The target is a GFO/IDH/MocA-like oxidoreductase domain-containing protein from Micrococcales.

Target sequence: MVLTVFQNRRWDADFLTLRKLVETGALGRVRTFESRFEWWMPDGFGSWKDEAPLSEAGGILHDLGAHLVDQALQLFGPVRDVHAELARHTHPEASDAEQDAFVSLLHENGVRSRLWMNGLAAQVGPRFHVLGSEAAYTKWGLDGQEPALDADTSPTDPAYGEEPRKDWGVLGNDGALAPVPAERGDYPAFYRELAACLRDGGPLPVDPADSVAALRIIEQIHGLN

Starting minibinder sequence: MYYLRVDGETLYFSPQPDGSVAAFLDPDDPDDPDRRVLIVAPGDEAAHMLAFIRRWRSWERAR

In silico complex, binder last:
């Protein structure tokens, strides 16, 4: 019996696109990685999690930070240093859990990740803003797979996971930007890899050690604050 | 019990009382102690996985 973790955001179109840019050297040496999950939810109606105290895994860092930290670790590897800013802006009748989080990671390879999670962002920043020695990459908007599934688009549809051209990120510098064709989002890949692992004993789709590493960073942040 | 057809095989998912999900293929010998079972950790992620499986099966039935 072997444990795995479901981390479907590893197959988000934007993440797959960024990973390809990093792996092919399109950015040169990456220096700064910014990643954001931001929404404007001023009325704060949430699930029980939005109102849960930190002791019951409440807070935006548990909810969204696990994904952002996992992606940073996948791209840039282990972290040597962690800093964070946590805030709650609205009335405390609900919980002590944060609504707004900024996390700064210094990776062992020198990359600096800046991760933003905010349910009270009246204007949202880019999903990714990545600065490398040769070029930068900026991507706005969130992956479209969840909205497509909510609209009853099948994951086996030939168009499933394709990003519209208007949502493609851009690569280059301020004097010379070009759109980057998006990789296809592919949540089904988790299940194909799961089946292959069960059949042949191959690699897990998600190594649980990666999830432990992300959780330890989150716990370190809450212990500092 | 949930299932998907993947690469010519059936992948089964059994929700557990603790919120985890056991994933397995049809074993040739169900009593084999070395049969492979993967456990997907409990939490909101497991619930999202099951919702995705339901959506996928719905589309396959409609074809």
């Amino acid at each position: 019996m072997v444990l795995t973790v479901f981390q479907n955001r590893r197959w988000d179109a934007d993440f797959l696109t960024l990973r390809k840019l990093v792996e092919t050297g399109a950015l040169g040496r990456v220096r700064t990685f910014e990643s954001r999950f931001e929404w404007w939810m001023p009325d704060g109606f949430g699930s029980w999690k939005d109102e849960a105290p930190l002791s019951e895994a409440g807070g935006i860092l548990h909810d969204l930070g696990a994904h952002l930290v996992d992606q940073a670790l996948q791209l840039f590897g282990p972290v040597r240093d962690v800093h964070a800013e946590l805030a709650r802006h609205t009335h405390p009748e609900a919980s002590d859990a944060e609504q707004d989080a900024f996390v700064s990671l210094l990776h062992e390879n020198g990359v600096r990740s800046r991760l933003w999670m905010n349910g009270l962002a009246a204007q949202v920043g880019p999903r990714f803003h990545v600065l490398g020695s040769e070029a930068a990459y900026t991507k706005w908007g969130l992956d479209g797979q969840e909205p497509a599934l909510d609209a009853d688009t099948s994951p086996t549809d030939p168009a499933y996971g394709e990003e519209p051209r208007k949502d493609w990120g851009v690569l280059g510098n301020d004097g010379a930007l070009a759109p980057v064709p998006a990789e296809r989002g592919d949540y089904p890949a988790f299940y194909r890899e799961l089946a292959a692992c069960l059949r042949d004993g191959g690699p897990l789709p998600v190594d649980p050690a990666d999830s432990v590493a992300a959780l330890r960073i989150i716990e370190q942040i809450h212990g500092l604050n | 019990m949930y299932y998907l057809r993947v690469d010519g095989e059936t992948l089964y998912f059994s929700p557990q009382p603790d919120g985890s999900v056991a994933a397995f293929l049809d074993p040739d010998d169900p009593d084999d102690p070395d049969r492979r079972v993967l456990i997907v950790a409990p939490g909101d992620e497991a619930a999202h996985m099951l919702a995705f499986i339901r959506r996928w099966r719905s589309w396959e039935r409609a074809r």

All structures and effects on binding are computed rather than measured, with each outcome reflecting how a predicted interface is scored.

## Step 1: F13V/I39M/F52W

The edits F13V/I39M/F52W give a design inferior by the score to the starting binder, which remains the current lead. Binder Phe13 lies against target Tyr191 and Leu194, Ile39 pairs its backbone with target Val2 and Thr4, and Phe52 sits among target Leu149, Pro155, Tyr187, Pro188 and Tyr191. Neither Val13 nor Trp52 keeps a stable contact, and Met39 only grazes Thr4. Any of these losses could explain the decline.

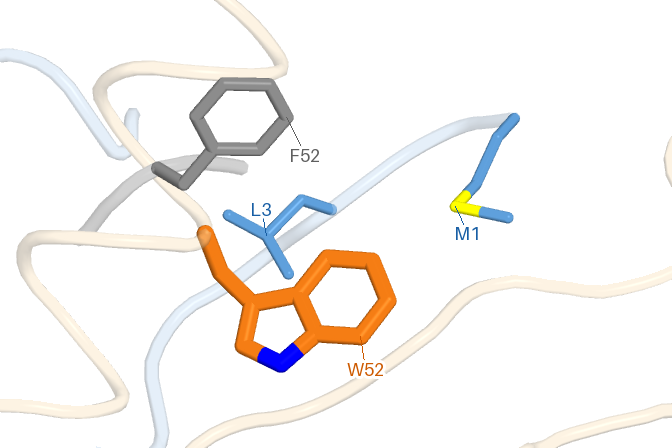
F52W near target Met1 and Leu3, with the old binder superimposed on the new pose, the old side chain gray, the new one orange and target residues blue. Here and below, any dashes link polar atoms that lie close in one sampled model; only those that persist from model to model count as bonds in the text.

## Step 2: D7F/F13I/L25M

With D7F/F13I/L25M, the binder is far inferior by the score. In the current lead, Asp7 skims target Arg192, while Phe13 and Leu25 cover the target helix from Tyr191 to Arg199. The variant cannot be placed reliably, so there are no new contacts to explain the drop.

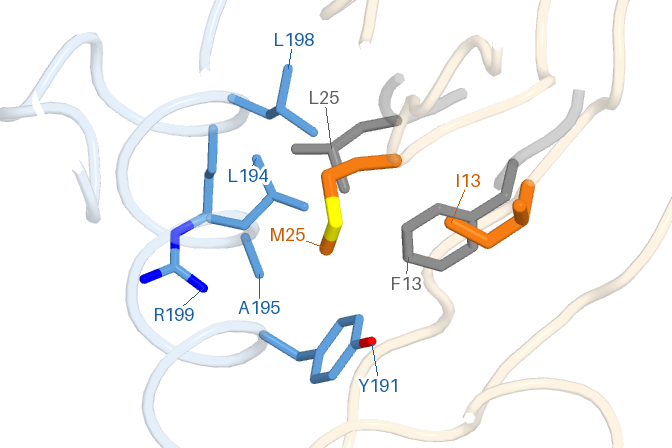
L25M and F13I with target Tyr191, Leu194, Ala195, Leu198 and Arg199.

## Step 3: L25Q/V37F/A41L

L25Q/V37F/A41L proves inferior to the current lead. Binder Gln25 keeps target Leu198 but loses Arg199, and Leu41 exchanges a backbone hydrogen bond to target Thr4 for contact with Phe6. Binder Phe37 occupies the hydrophobic patch of target Val2, Leu194, Cys197, Leu198 and Leu204, previously held by binder Leu38, which takes over the backbone bond from position 37 to Val2. The binder's fourth strand appears to slip by one residue.

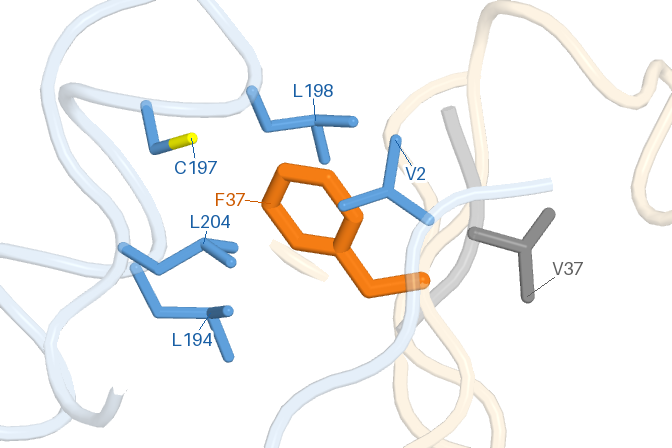
V37F with target Val2, Leu194, Cys197, Leu198 and Leu204, the old binder overlaid on the new pose.

## Step 4: L25Y/V40T/A41P

By the score, L25Y/V40T/A41P is inferior. Binder Tyr25 retains target Leu198 and Arg199, and Thr40 meets target Phe6 more fully than valine does. Pro41, however, loses the backbone bond to target Thr4. Proline has no amide hydrogen and may disturb the strand pairing, although its effect is not isolated.

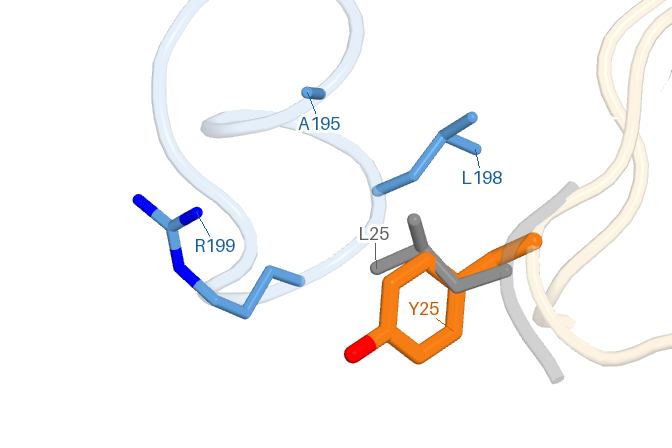
L25Y beside target Ala195, Leu198 and Arg199.

## Step 5: D7E/E9Y/L11F

The combination D7E/E9Y/L11F scores as inferior to the current lead. The salt bridge with target Arg199 passes from binder Glu9 to Glu7, while Tyr9 rests against the same arginine. Position 11 moves from target Leu194 to Ala195 and Leu198, and binder Arg36 loses its hydrogen bonds to the target backbone. The larger Phe11 may crowd this end of the target helix.

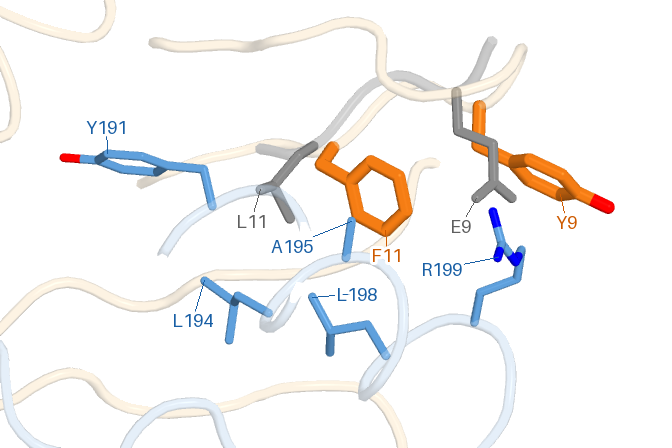
L11F and E9Y with target Leu194, Ala195, Leu198 and Arg199.

## Step 6: L11F/A41E

L11F/A41E is likewise inferior by the score. Binder Phe11 again leaves target Leu194 for Ala195 and Leu198, and Glu41 gives up the backbone bond to target Thr4, only brushing Val5 and Phe6. The repeated displacement suggests that phenylalanine fits position 11 less well than leucine, though other edits accompany it both times.

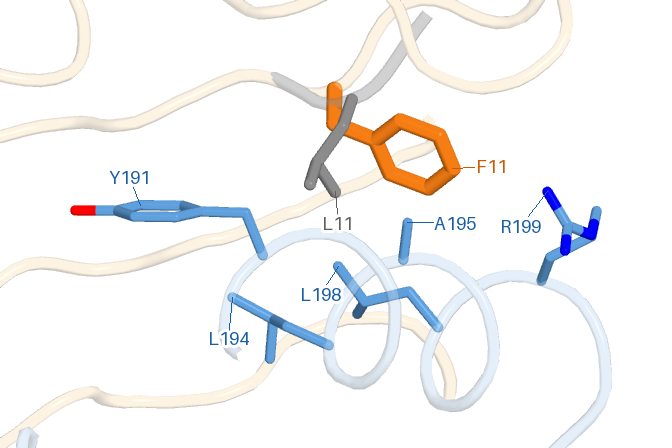
L11F with target Tyr191, Leu194, Ala195, Leu198 and Arg199.

## Step 7: D44Y/E45L

D44Y/E45L leaves the score about level and is not carried forward. Binder Tyr44 loses the aspartate's salt bridge to target Lys49 but also removes a negative charge near target Asp63, changes that may offset each other. Leu45 has only glancing contact with target Phe6 and His67, whereas Glu45 lies against Phe6.

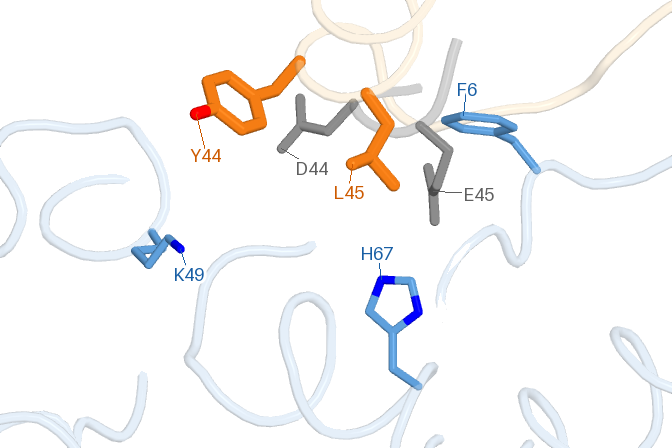
D44Y and E45L near target Phe6, Lys49 and His67.

## Step 8: L11R

The single edit L11R makes the design inferior by the score. Binder Arg11 leaves target Leu194, lies along Ala195 and Leu198, and donates a hydrogen bond to the Ala195 backbone. It also brings a positive charge close to target Arg199. Repulsion, and the cost of placing a charge on a largely nonpolar surface, probably outweigh the new bond.

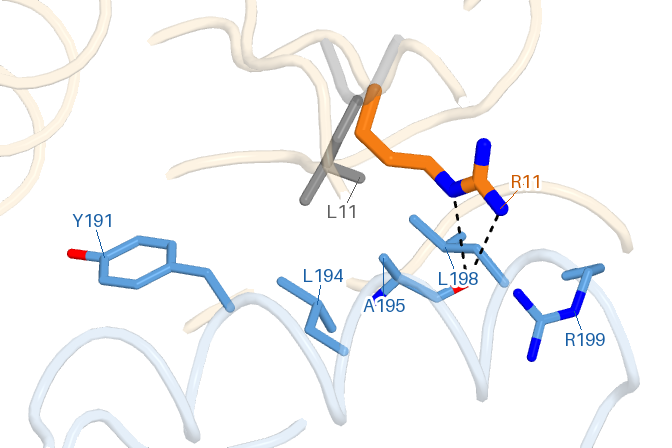
L11R with target Leu194, Ala195, Leu198 and Arg199.

## Step 9: A23L/F24I/A41G

A23L/F24I/A41G ranks as far inferior to the current lead. Before the edits, binder Ala23 and Phe24 only just reach target Leu198, and Ala41 bonds to the backbone of target Thr4. The variant has no dependable predicted placement, which leaves the cause unresolved.

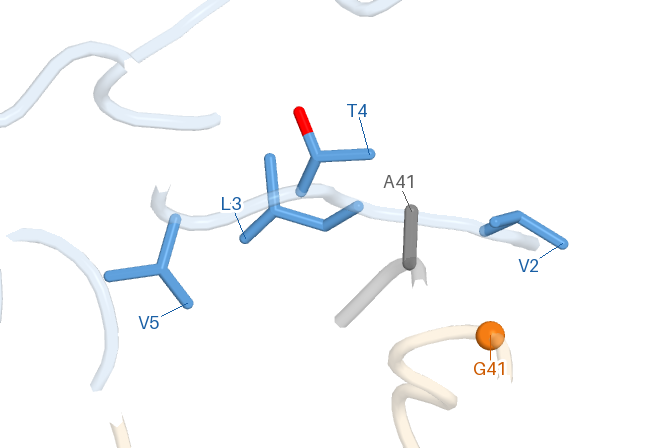
A41G beside target Val2, Leu3, Thr4 and Val5.

## Step 10: L4M/L11Q/R55F

After L4M/L11Q/R55F, the score is essentially unchanged and the current lead stands. The binder shifts, but Met4 still meets target Tyr191, and Gln11 keeps target Leu194 while adding Ala195 and Leu198. Phe55 forfeits the arginine's salt bridge to target Asp152. Unlike phenylalanine and arginine, glutamine at position 11 preserves the Leu194 contact, which may be why it is tolerated here.

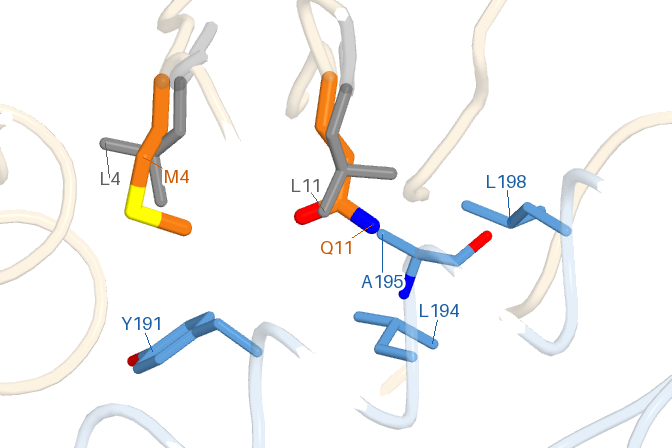
L11Q and L4M with target Tyr191, Leu194, Ala195 and Leu198.

## Step 11: L38N

The single edit L38N is superior by the score and gives the new current lead. Binder Leu38 fills the hydrophobic patch around target Val2, Leu194 and Leu198, whereas Asn38 lies against target Met1 and pairs its backbone with Val2 and Thr4. Binder Val37 now rests on Val2 and Thr4, and Ala23 on Leu194, although the salt bridge from binder Glu9 to target Arg199 is lost.

A polar residue at position 38 plausibly favors a strand register in which Val37 faces the patch. Similar rearrangements accompany inferior designs, as in steps 3 and 8, so the shift alone does not explain the gain.

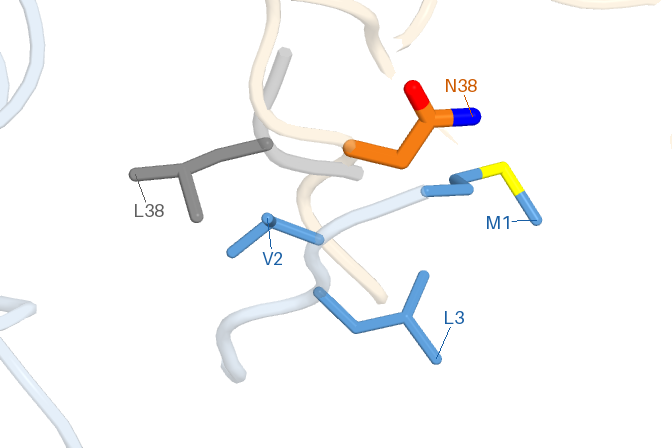
L38N with target Met1, Val2 and Leu3, the old binder superimposed on the new pose.

## Step 12: E9V/R55K

Adding E9V/R55K yields a superior score, and both edits join L38N in the current lead. Binder Val9 touches target Arg199, as Glu9 does once its salt bridge is gone. Lys55 retains the arginine's hydrogen bond to the backbone of target Leu149 but loses its contacts with Asp152. With no new interaction, the contacts do not account for the improvement.

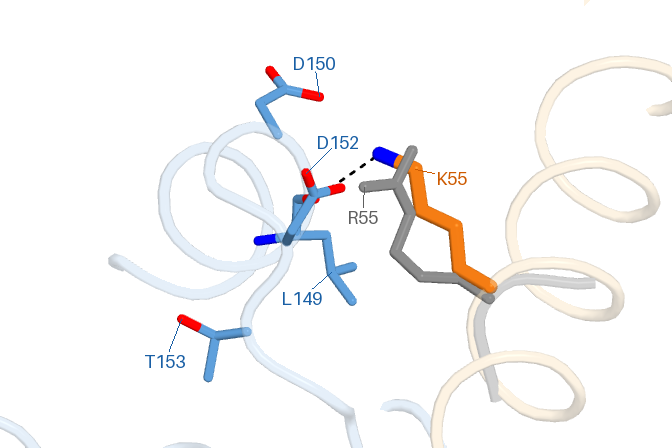
R55K near target Leu149, Asp150, Asp152 and Thr153.

## Step 13: V9A/M49S

The pair V9A/M49S is far inferior by the score. Binder Ala9 scarcely reaches target Arg199. Met49 spans target Phe6 and Tyr191, while Ser49 keeps Phe6 but replaces the packing against Tyr191 with a hydrogen bond. Both edits shorten a side chain, so reduced nonpolar burial is a likely cause, though their shares cannot be separated.

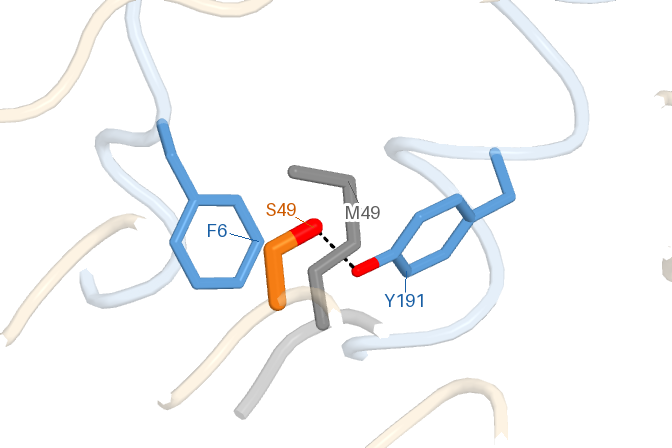
M49S with target Phe6 and Tyr191.

## Step 14: L4V/A41K/K55L

L4V/A41K/K55L also produces a design far inferior to the current lead. Binder Val4 no longer reaches target Tyr191, while Lys41 gains fuller contact with target Phe6. Leu55 loses the hydrogen bond to target Leu149 and instead meets Leu3, on the target strand. That change of partner suggests a substantially different binder orientation.

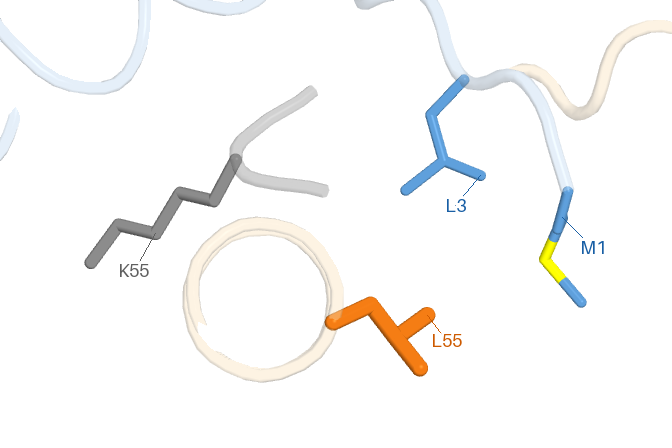
K55L near target Met1 and Leu3, with the old binder overlaid on the new pose.

## Step 15: A47R/A51R/W59A

By the score, A47R/A51R/W59A is superior, and all three edits enter the current lead. Binder Arg51 forms salt bridges with target Glu146 and Asp150, where alanine makes no lasting contact. Position 47 stays unengaged, and Ala59 keeps target Ser154 while losing the tryptophan's contact with Thr156. Charge pairing is a plausible source of the gain, but no variant tests A51R alone.

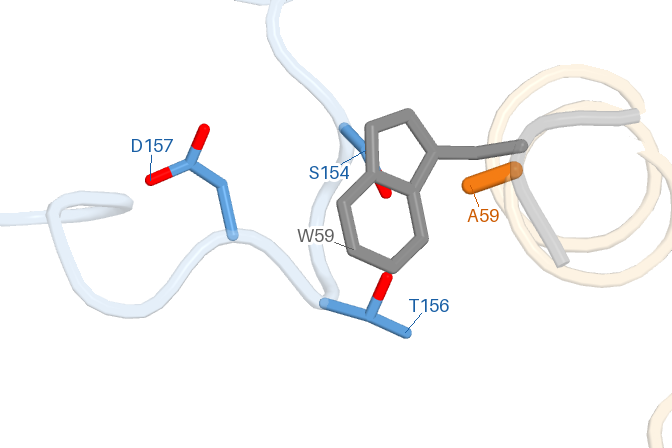
W59A beside target Ser154, Thr156 and Asp157.

## Step 16: P42S/D44E/M49L

P42S/D44E/M49L scores on a par with the current lead and is not retained. Binder Ser42, like proline, has no consistent partner. Glu44 reaches target Trp48 and forms a salt bridge with Lys49, perhaps offset by its approach to Asp63. Leu49 preserves the packing against target Phe6 and Tyr191, which, together with step 13, suggests a need for hydrophobic bulk here.

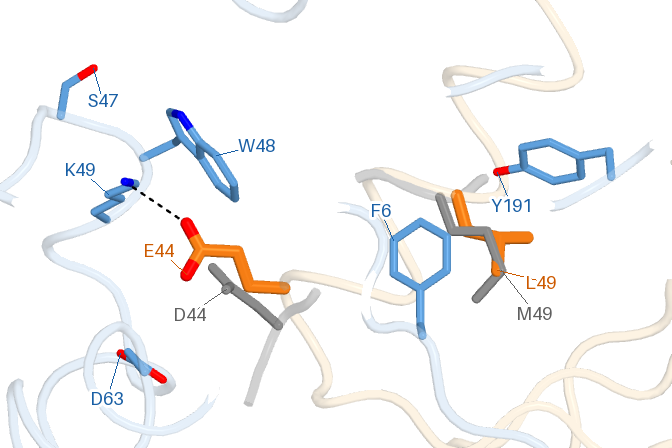
D44E and M49L with target Phe6, Trp48, Lys49, Asp63 and Tyr191.

## Step 17: L25M/G43L/D44Q

With L25M/G43L/D44Q, the design is inferior by the score. Binder Met25 keeps target Leu198 and Arg199, Leu43 loses glycine's faint contact with target Trp48, and Gln44 settles against that tryptophan. Elsewhere, binder Ile39 leaves target Leu194 and Ala59 leaves target Ser154, so the cost may be indirect.

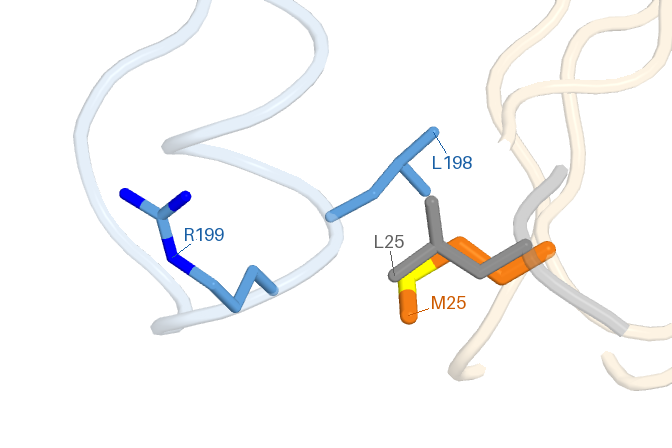
L25M beside target Leu198 and Arg199.

## The resulting design

The best design comes from step 15 and carries E9V/L38N/A47R/A51R/R55K/W59A. It is far superior to the start by the score, and its interface is predicted with confidence.

Final sequence: MYYLRVDGVTLYFSPQPDGSVAAFLDPDDPDDPDRRVNIVAPGDEARHMLRFIRKWRSAERAR

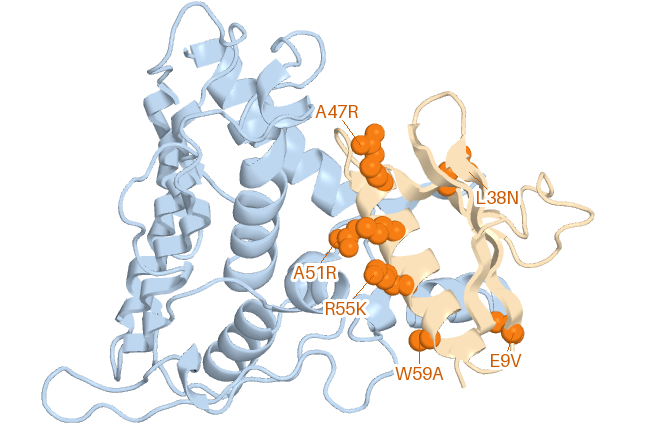
The final complex, with the target pale blue, the binder pale orange and side chains that differ from the start as orange spheres.

## What the target favors

The predictions favor a binder strand paired with the target's N-terminal strand, here through backbone bonds from Asn38 and Val40 to target Val2, Thr4 and Phe6. Asparagine is preferred to leucine at position 38, flanked by nonpolar residues: binder Val37 covers target Val2, Leu194, Leu198 and Leu204, and Ile39 reaches target Phe6, Phe190 and Leu194.

They also favor hydrophobic cover along the target helix. Binder Leu4, Phe13, Met49, Phe52, Ile53 and Trp56 surround target Tyr191, with Phe52 and Trp56 extending to target Pro155 and Pro188. Binder Val6, Val9, Leu11 and Leu25 continue along that helix to Arg199. At the rim, positive side chains suit the target's acidic residues, with binder Arg51 pairing with Glu146 and Asp150, and Lys55 with Asp152 in the final model.

The clearest edit to avoid is arginine at binder position 11, close to target Arg199. Designs that shrink binder Leu4 or Phe13, put serine at 49, enlarge Phe52, or replace Leu25 or Ala41 also have poorer predicted binding, though that evidence comes only from combined edits.